# Side-chain edits in a nanobody against a BolA family transcriptional regulator

The target is a BolA family transcriptional regulator from a Rhodobiaceae bacterium.

Target sequence: MTQVCQIIEQKLRDTYTPQYLHISDESHLHAGHSGARPEGETHFRVHMVAALFDAMNRIDRQRHVLDCLADELQGPVHALALKLQSPKEAEKT

Starting nanobody, numbered sequentially rather than by an antibody scheme: QVQLQESGGGLVQPGGSLRLSCAASGSKFIPRLWGWYRQPPGKQREWVATITSGGREYYADSVKGRFAISRDNAKNTVYLQMNDLKPEDTAVYYCNAHSRRGSSWGQGTQVTVSS

Backbone model:
């Protein structure tokens, strides 16, 4: 786990106490694009399941997470793909 | 910029009650989400309760039925009434508010539940 990924994971676990959290570095899919770095860690995909999301609609969830990670988005992270679910949504039949 | 200040923490026996307050500085402040988090000793911070601008309340399972969140917009303050306190409720409690202008955190107030 890299330094940027570790920071993202710690912030998300501290803020949302998720039942499920998966983070992948997808920077290799964007190599050669503006903002890509040789070391990677510029493009992430996050799947998170957290009870707090019951308090939020989908727009609020995205805004909240982007605010939580604002420092990283102003720095090394150029793109963040989010799948944010409540526990009930994650259990759908 | 909104500054948040918690108060009302302290030492209490199991079964006791405390009321936490979190005041927002400046003029009237109506965040979309206003809530409480806690960090138990040696553990990660965890969500406790949230109240929306529309007044809907949400609680973590561990505090449902014992804690009640409320807000007073005229005083720019959110409250957490904590009843039937248990040793596992011991933590630093943090206030958090999230609005269109971003998120703000308080500095925390210590709650200790000990016999």
């Amino acid at each position: 786990m890299t330094q940027v990924c570790q920071i993202i994971e710690q912030k998300l676990r501290d803020t949302y106490t998720p039942q499920y959290l998966h983070i992948s570095d997808e920077s290799h899919l964007h190599a050669g694009h503006s903002g890509a770095r040789p070391e990677g860690e510029t493009h992430f995909r996050v799947h998170m399941v957290a009870a707090l999301f019951d308090a939020m609609n989908r727009i609020d969830r995205q805004r909240h997470v982007l605010d939580c990670l604002a420092d990283e988005l102003q720095g090394p992270v150029h793109a963040l793909a989010l799948k944010l679910q409540s526990p009930k949504e994650a259990e759908k039949t | 910029q909104v500054q948040l200040q918690e108060s009302g923490g302290g030492l209490v026996q199991p079964g006791g009650s405390l009321r936490l307050s979190c005041a927002a500085s400046g003029s009237k402040f109506i965040p979309r989400l206003w809530g409480w988090y806690r960090q138990p000793p040696g553990k990660q911070r965890e969500w406790v309760a949230t109240i929306t601008s529309g007044g809907r309340e949400y609680y973590a399972d561990s505090v449902k039925g014992r804690f009640a969140i409320s807000r007073d917009n005229a005083k720019n303050t959110v409250y957490l009434q904590m009843n039937d306190l248990k040793p596992e409720d011991t933590a630093v409690y943090y206030c958090n508010a999230h609005s269109r202008r971003g998120s703000s955190w308080g500095q925390g107030t210590q709650v200790t539940v000990s016999s």

Every structure and binding outcome described here is predicted by computation, and none is measured.

## 1. T50V + Y58V

The T50V + Y58V design, set against the starting nanobody, is predicted to be a stronger binder and becomes the baseline. In CDR2, V50 meets target L52, whereas T50 had no steady partner. V58 lies against target D54 and A55, where tyrosine touched only A55. The pose shifts, bringing framework Q44 against target R13 and adding hydrogen bonds from Q44 to target D14 and from the binder's W47 backbone to target T17. This comparison alone cannot credit either edit.

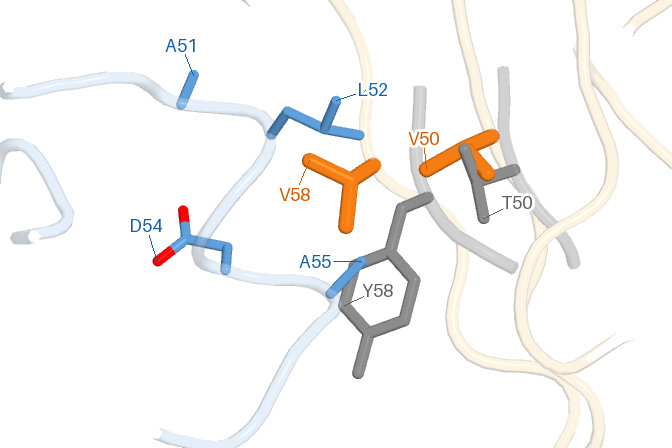
T50V + Y58V near target A51, L52, D54 and A55, with old side chains gray, new ones orange and target residues blue. These views use one predicted model apiece and draw its polar contacts as dashes; the description keeps to bonds found in a majority of the models.

## 2. V58Y

With V58Y, predicted binding is far weaker than the baseline's. The restored tyrosine touches target A55 and M56 instead of D54 and A55, and the pose moves. Binder T52 leaves target A55, while binder Q44 and R56 lose hydrogen bonds. The ring seems too bulky for the arrangement that valine permits, and V58 stays.

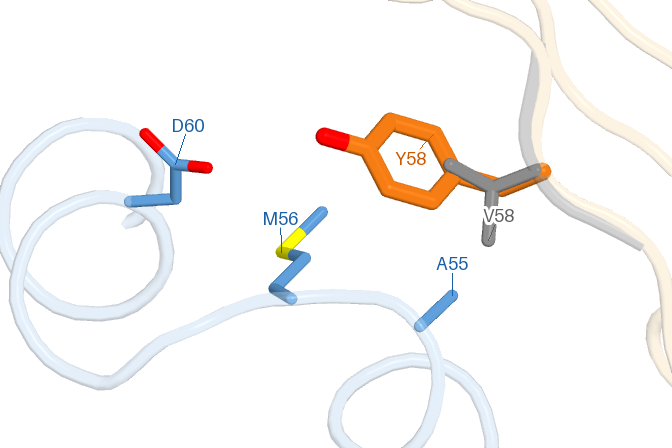
V58Y near target A55, M56 and D60, with the old binder laid onto the new pose.

## 3. R56S

Swapping in R56S is expected to leave the nanobody a weaker binder. This CDR2 arginine hydrogen-bonds to the backbone of target D54, whereas serine finds no lasting contact, probably because it is too short. Binder Q44 also loses target R13 and D14.

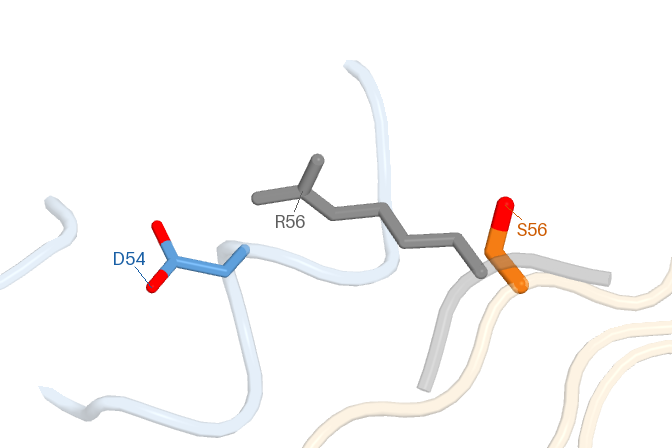
R56S beside target D54.

## 4. T52V

Once T52V is made, binding is expected to decrease relative to the baseline. In CDR2, threonine rests against target A55, which the similarly sized valine only grazes. Binder R32 gains a salt bridge to target D67 and binder R56 reaches target A55, but binder L33 loses target M56 and binder Q44 loses target R13 and D14. The threonine hydroxyl may help position the loop.

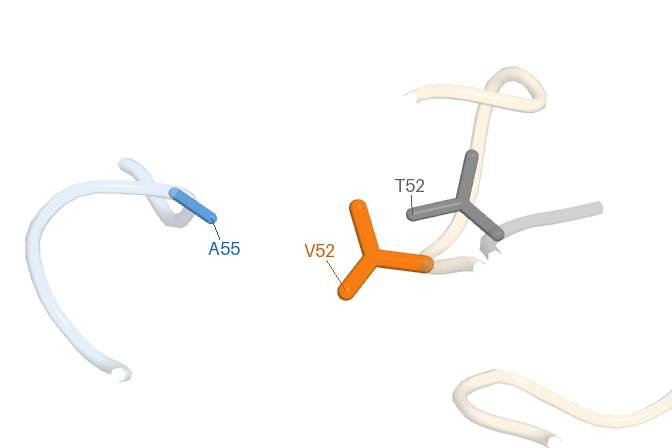
T52V beside target A55, with the old binder laid onto the new pose.

## 5. V50Y

The V50Y design is predicted to be a far weaker binder than the baseline. Valine sits against target L52, but with tyrosine the nanobody cannot be placed reliably. A plausible reading is that this site has no room for a ring.

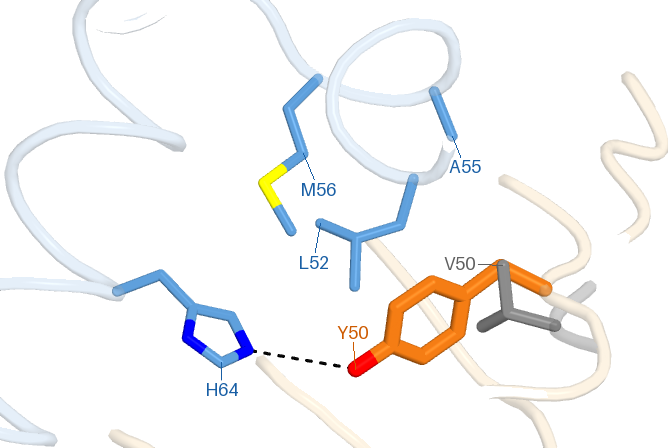
V50Y with target L52, A55, M56 and H64.

## 6. H98M

Compared with the baseline, H98M binds far more weakly in the prediction. The CDR3 histidine lies against target H64 and hydrogen-bonds to target D67, while the methionine design has no convincing docked arrangement. A flexible, largely nonpolar chain may be a poor substitute for a polar ring on this helix.

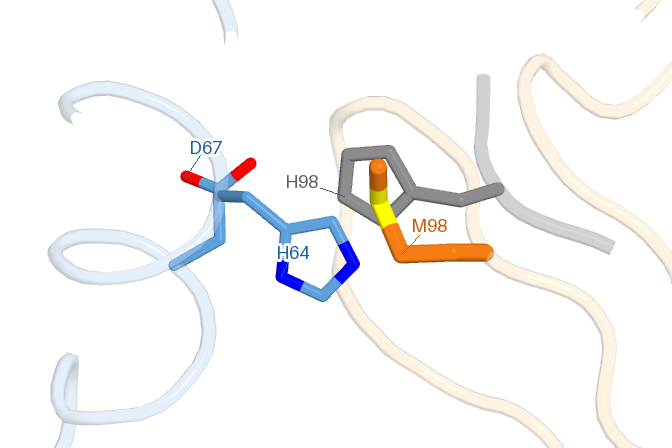
H98M with target H64 and D67.

## 7. L33R

Introducing L33R leaves a much weaker predicted binder. The CDR1 leucine makes a nonpolar contact with target M56, and no dependable pose emerges with arginine. Placing a long, charged side chain against methionine is probably costly.

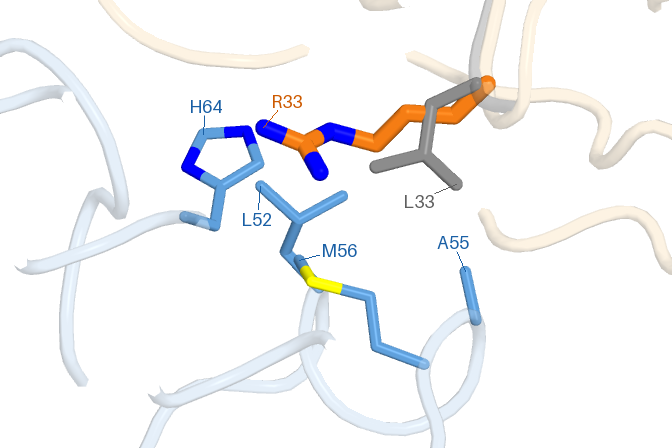
L33R laid onto the earlier design's pose, near target L52, A55, M56 and H64.

## 8. T52Q

With T52Q, binding is expected to fall far below the baseline. Threonine fits against target A55, while the glutamine design yields no trustworthy complex to inspect. The extra length may crowd a close approach to this small target residue.

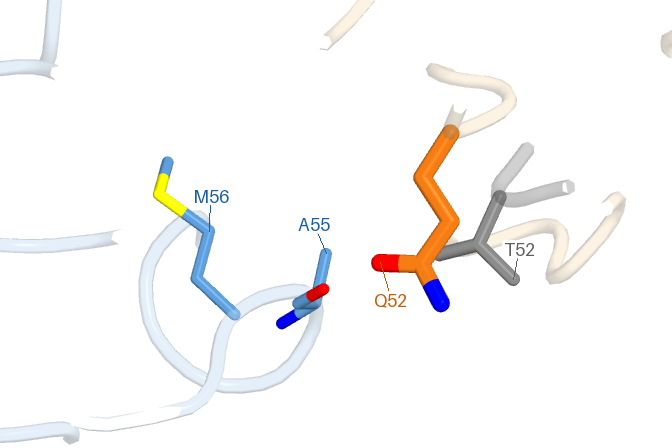
T52Q with target A55 and M56.

## 9. V50W

Set against the baseline, V50W is modelled as a far weaker binder. Tryptophan replaces the valine that touches target L52, and the binding geometry becomes uncertain. Together with the tyrosine result, this suggests a size limit at binder position 50.

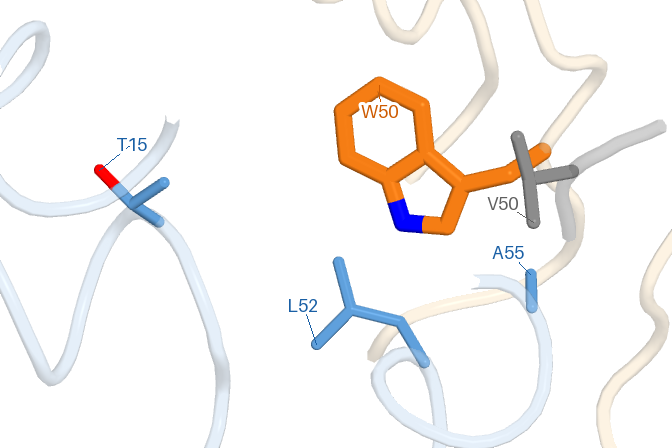
V50W with target T15, L52 and A55.

## 10. H98L

The H98L design is predicted to bind more weakly than the baseline. Leucine keeps the contact with target H64 but cannot hydrogen-bond to target D67, and binder Q44 loses target R13 and D14. The penalty is smaller than with methionine, yet nonpolar contact alone appears insufficient here.

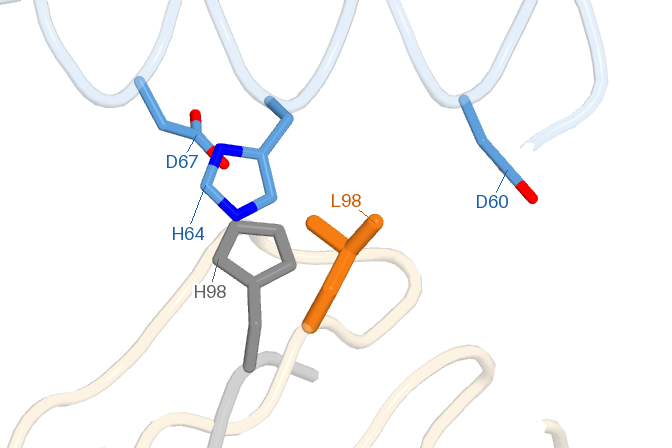
H98L with target D60, H64 and D67.

## 11. R56M

Swapping in R56M is expected to leave an about equally good binder, so the baseline keeps arginine. Methionine trades the hydrogen bond to the backbone of target D54 for contact with target A55. Given the serine result, reaching the target seems to matter more here than carrying a charge.

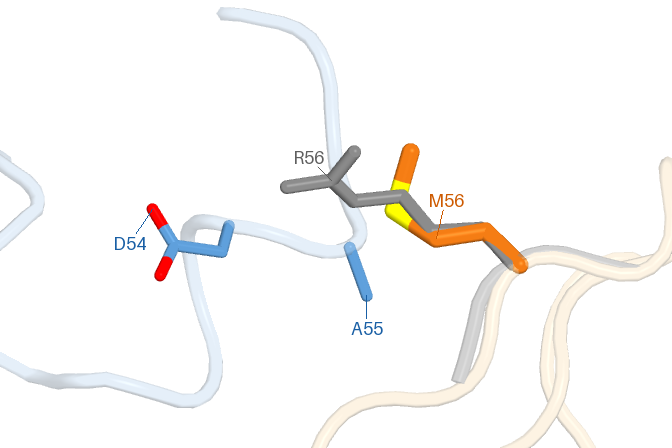
R56M with target D54 and A55.

## 12. R32E

Once R32E is made, binding is expected to increase, and this design becomes the baseline. The CDR1 arginine forms a salt bridge with target D60 but also sits near the positive target R63. Glutamate has no steady contact, so the gain plausibly comes from relieving repulsion, even at the price of a salt bridge.

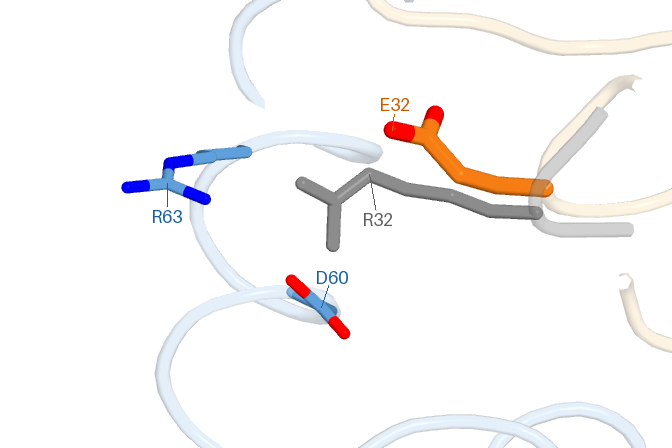
R32E with target D60 and R63.

## 13. V50T

The V50T design, set against the baseline, is a stronger predicted binder and is carried forward. The restored threonine touches target L52 as valine does. Elsewhere, binder Q44 gains a hydrogen bond to the backbone of target Q10 and settles against target D14. The local contacts do not explain the preference, but the result suggests that Y58V drove the gain in design 1.

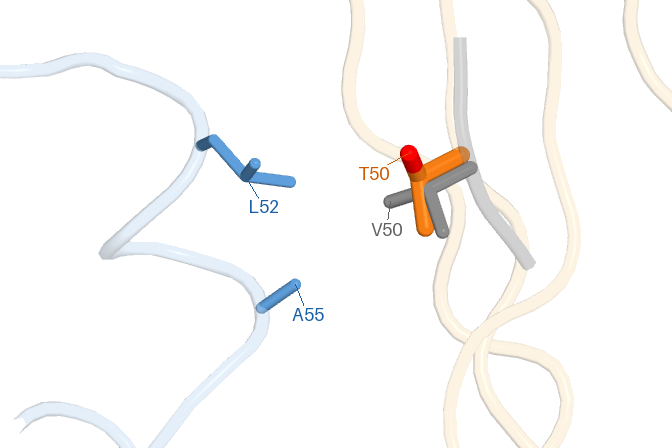
V50T with target L52 and A55.

## 14. L33F

Against the updated baseline, L33F is computed to bind far more weakly. Leucine touches target M56, and phenylalanine extends this to target D60 and H64. Binder R56 also gains a salt bridge to target D54, while binder Q44 loses its bond to target Q10. These contacts do not readily explain so large a loss, though the ring may strain the fit.

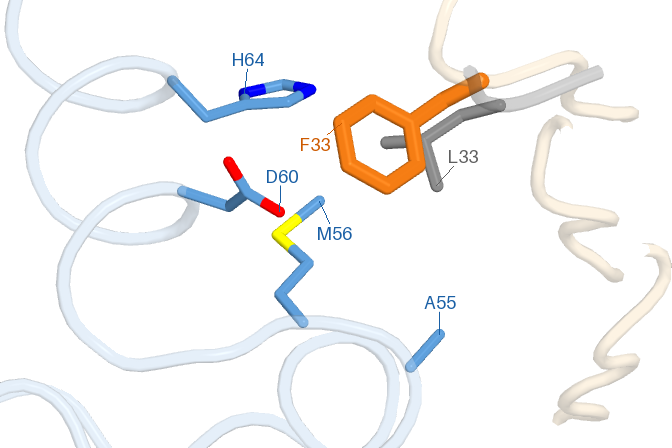
L33F with target A55, M56, D60 and H64.

## 15. H98S + R100G

Introducing H98S + R100G in CDR3 leaves a far weaker predicted binder. Histidine lies against target H64 and D67, whereas serine only brushes H64. Glycine removes a positive charge near target R63 and makes no steady contact, and binder Q44 loses contacts with target Q10, R13 and D14. Losing histidine is a likely cause, but glycine could also loosen the loop, and the two effects cannot be separated.

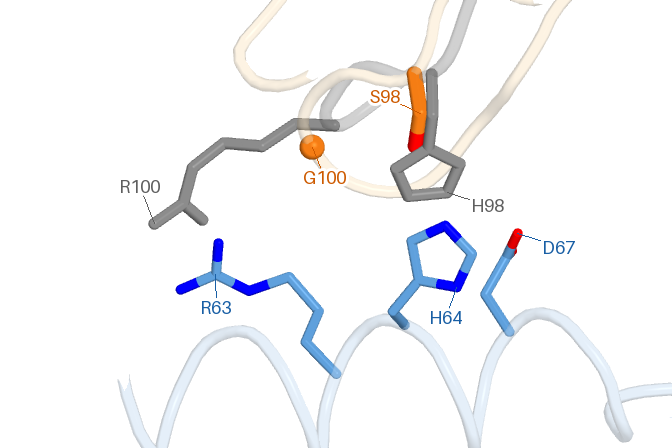
H98S + R100G with target R63, H64 and D67.

## 16. V58R

With V58R, binding is expected to drop sharply relative to the baseline. Valine fits against target D54 and A55, while arginine gives no reliable pose despite the nearby acid. As with tyrosine, bulk is the likely problem.

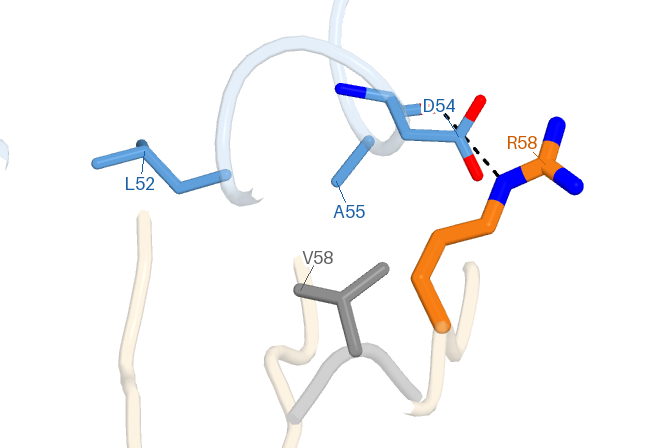
V58R with target L52, D54 and A55.

## What the target wants from a binder

The best design overall is design 13, which differs from the start by R32E + Y58V and is predicted to bind far more strongly.

Final sequence: QVQLQESGGGLVQPGGSLRLSCAASGSKFIPELWGWYRQPPGKQREWVATITSGGREVYADSVKGRFAISRDNAKNTVYLQMNDLKPEDTAVYYCNAHSRRGSSWGQGTQVTVSS

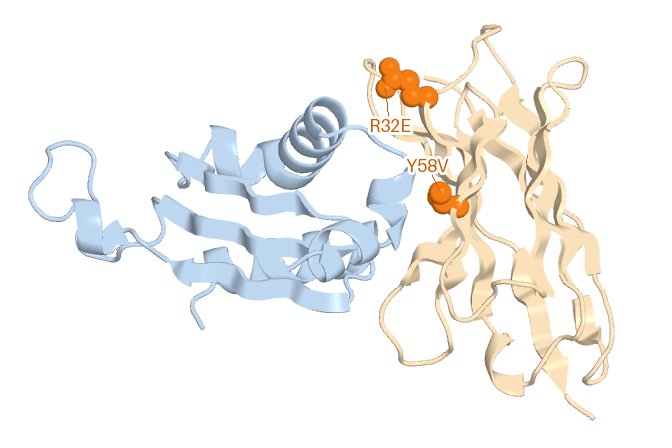
The whole final complex, with the target pale blue, the binder pale orange and the side chains changed by R32E + Y58V as orange spheres.

The predictions favor compact CDR2 side chains against target L52, D54 and A55: valine at binder position 58 and threonine at 50 and 52. Binder position 56 appears to need reach, which arginine or methionine supplies. Leucine at binder 33 suits target M56, and histidine at binder 98 suits target H64 and D67. Near target R63, glutamate is favored over arginine at binder 32.

The framework completes the modelled interface, although no edit tests it. Binder Y37, Q44 and R45 make hydrogen bonds along the target's Q10 to T15 stretch, and binder W47 bonds through its backbone to target T17 while covering target A51 and L52.

The predictions disfavor bulky residues at binder positions 50 and 58, valine or glutamine at 52, serine at 56, arginine or phenylalanine at 33, and nonpolar replacements at 98. Overall, they favor close fit and compatible charge over simply adding contacts.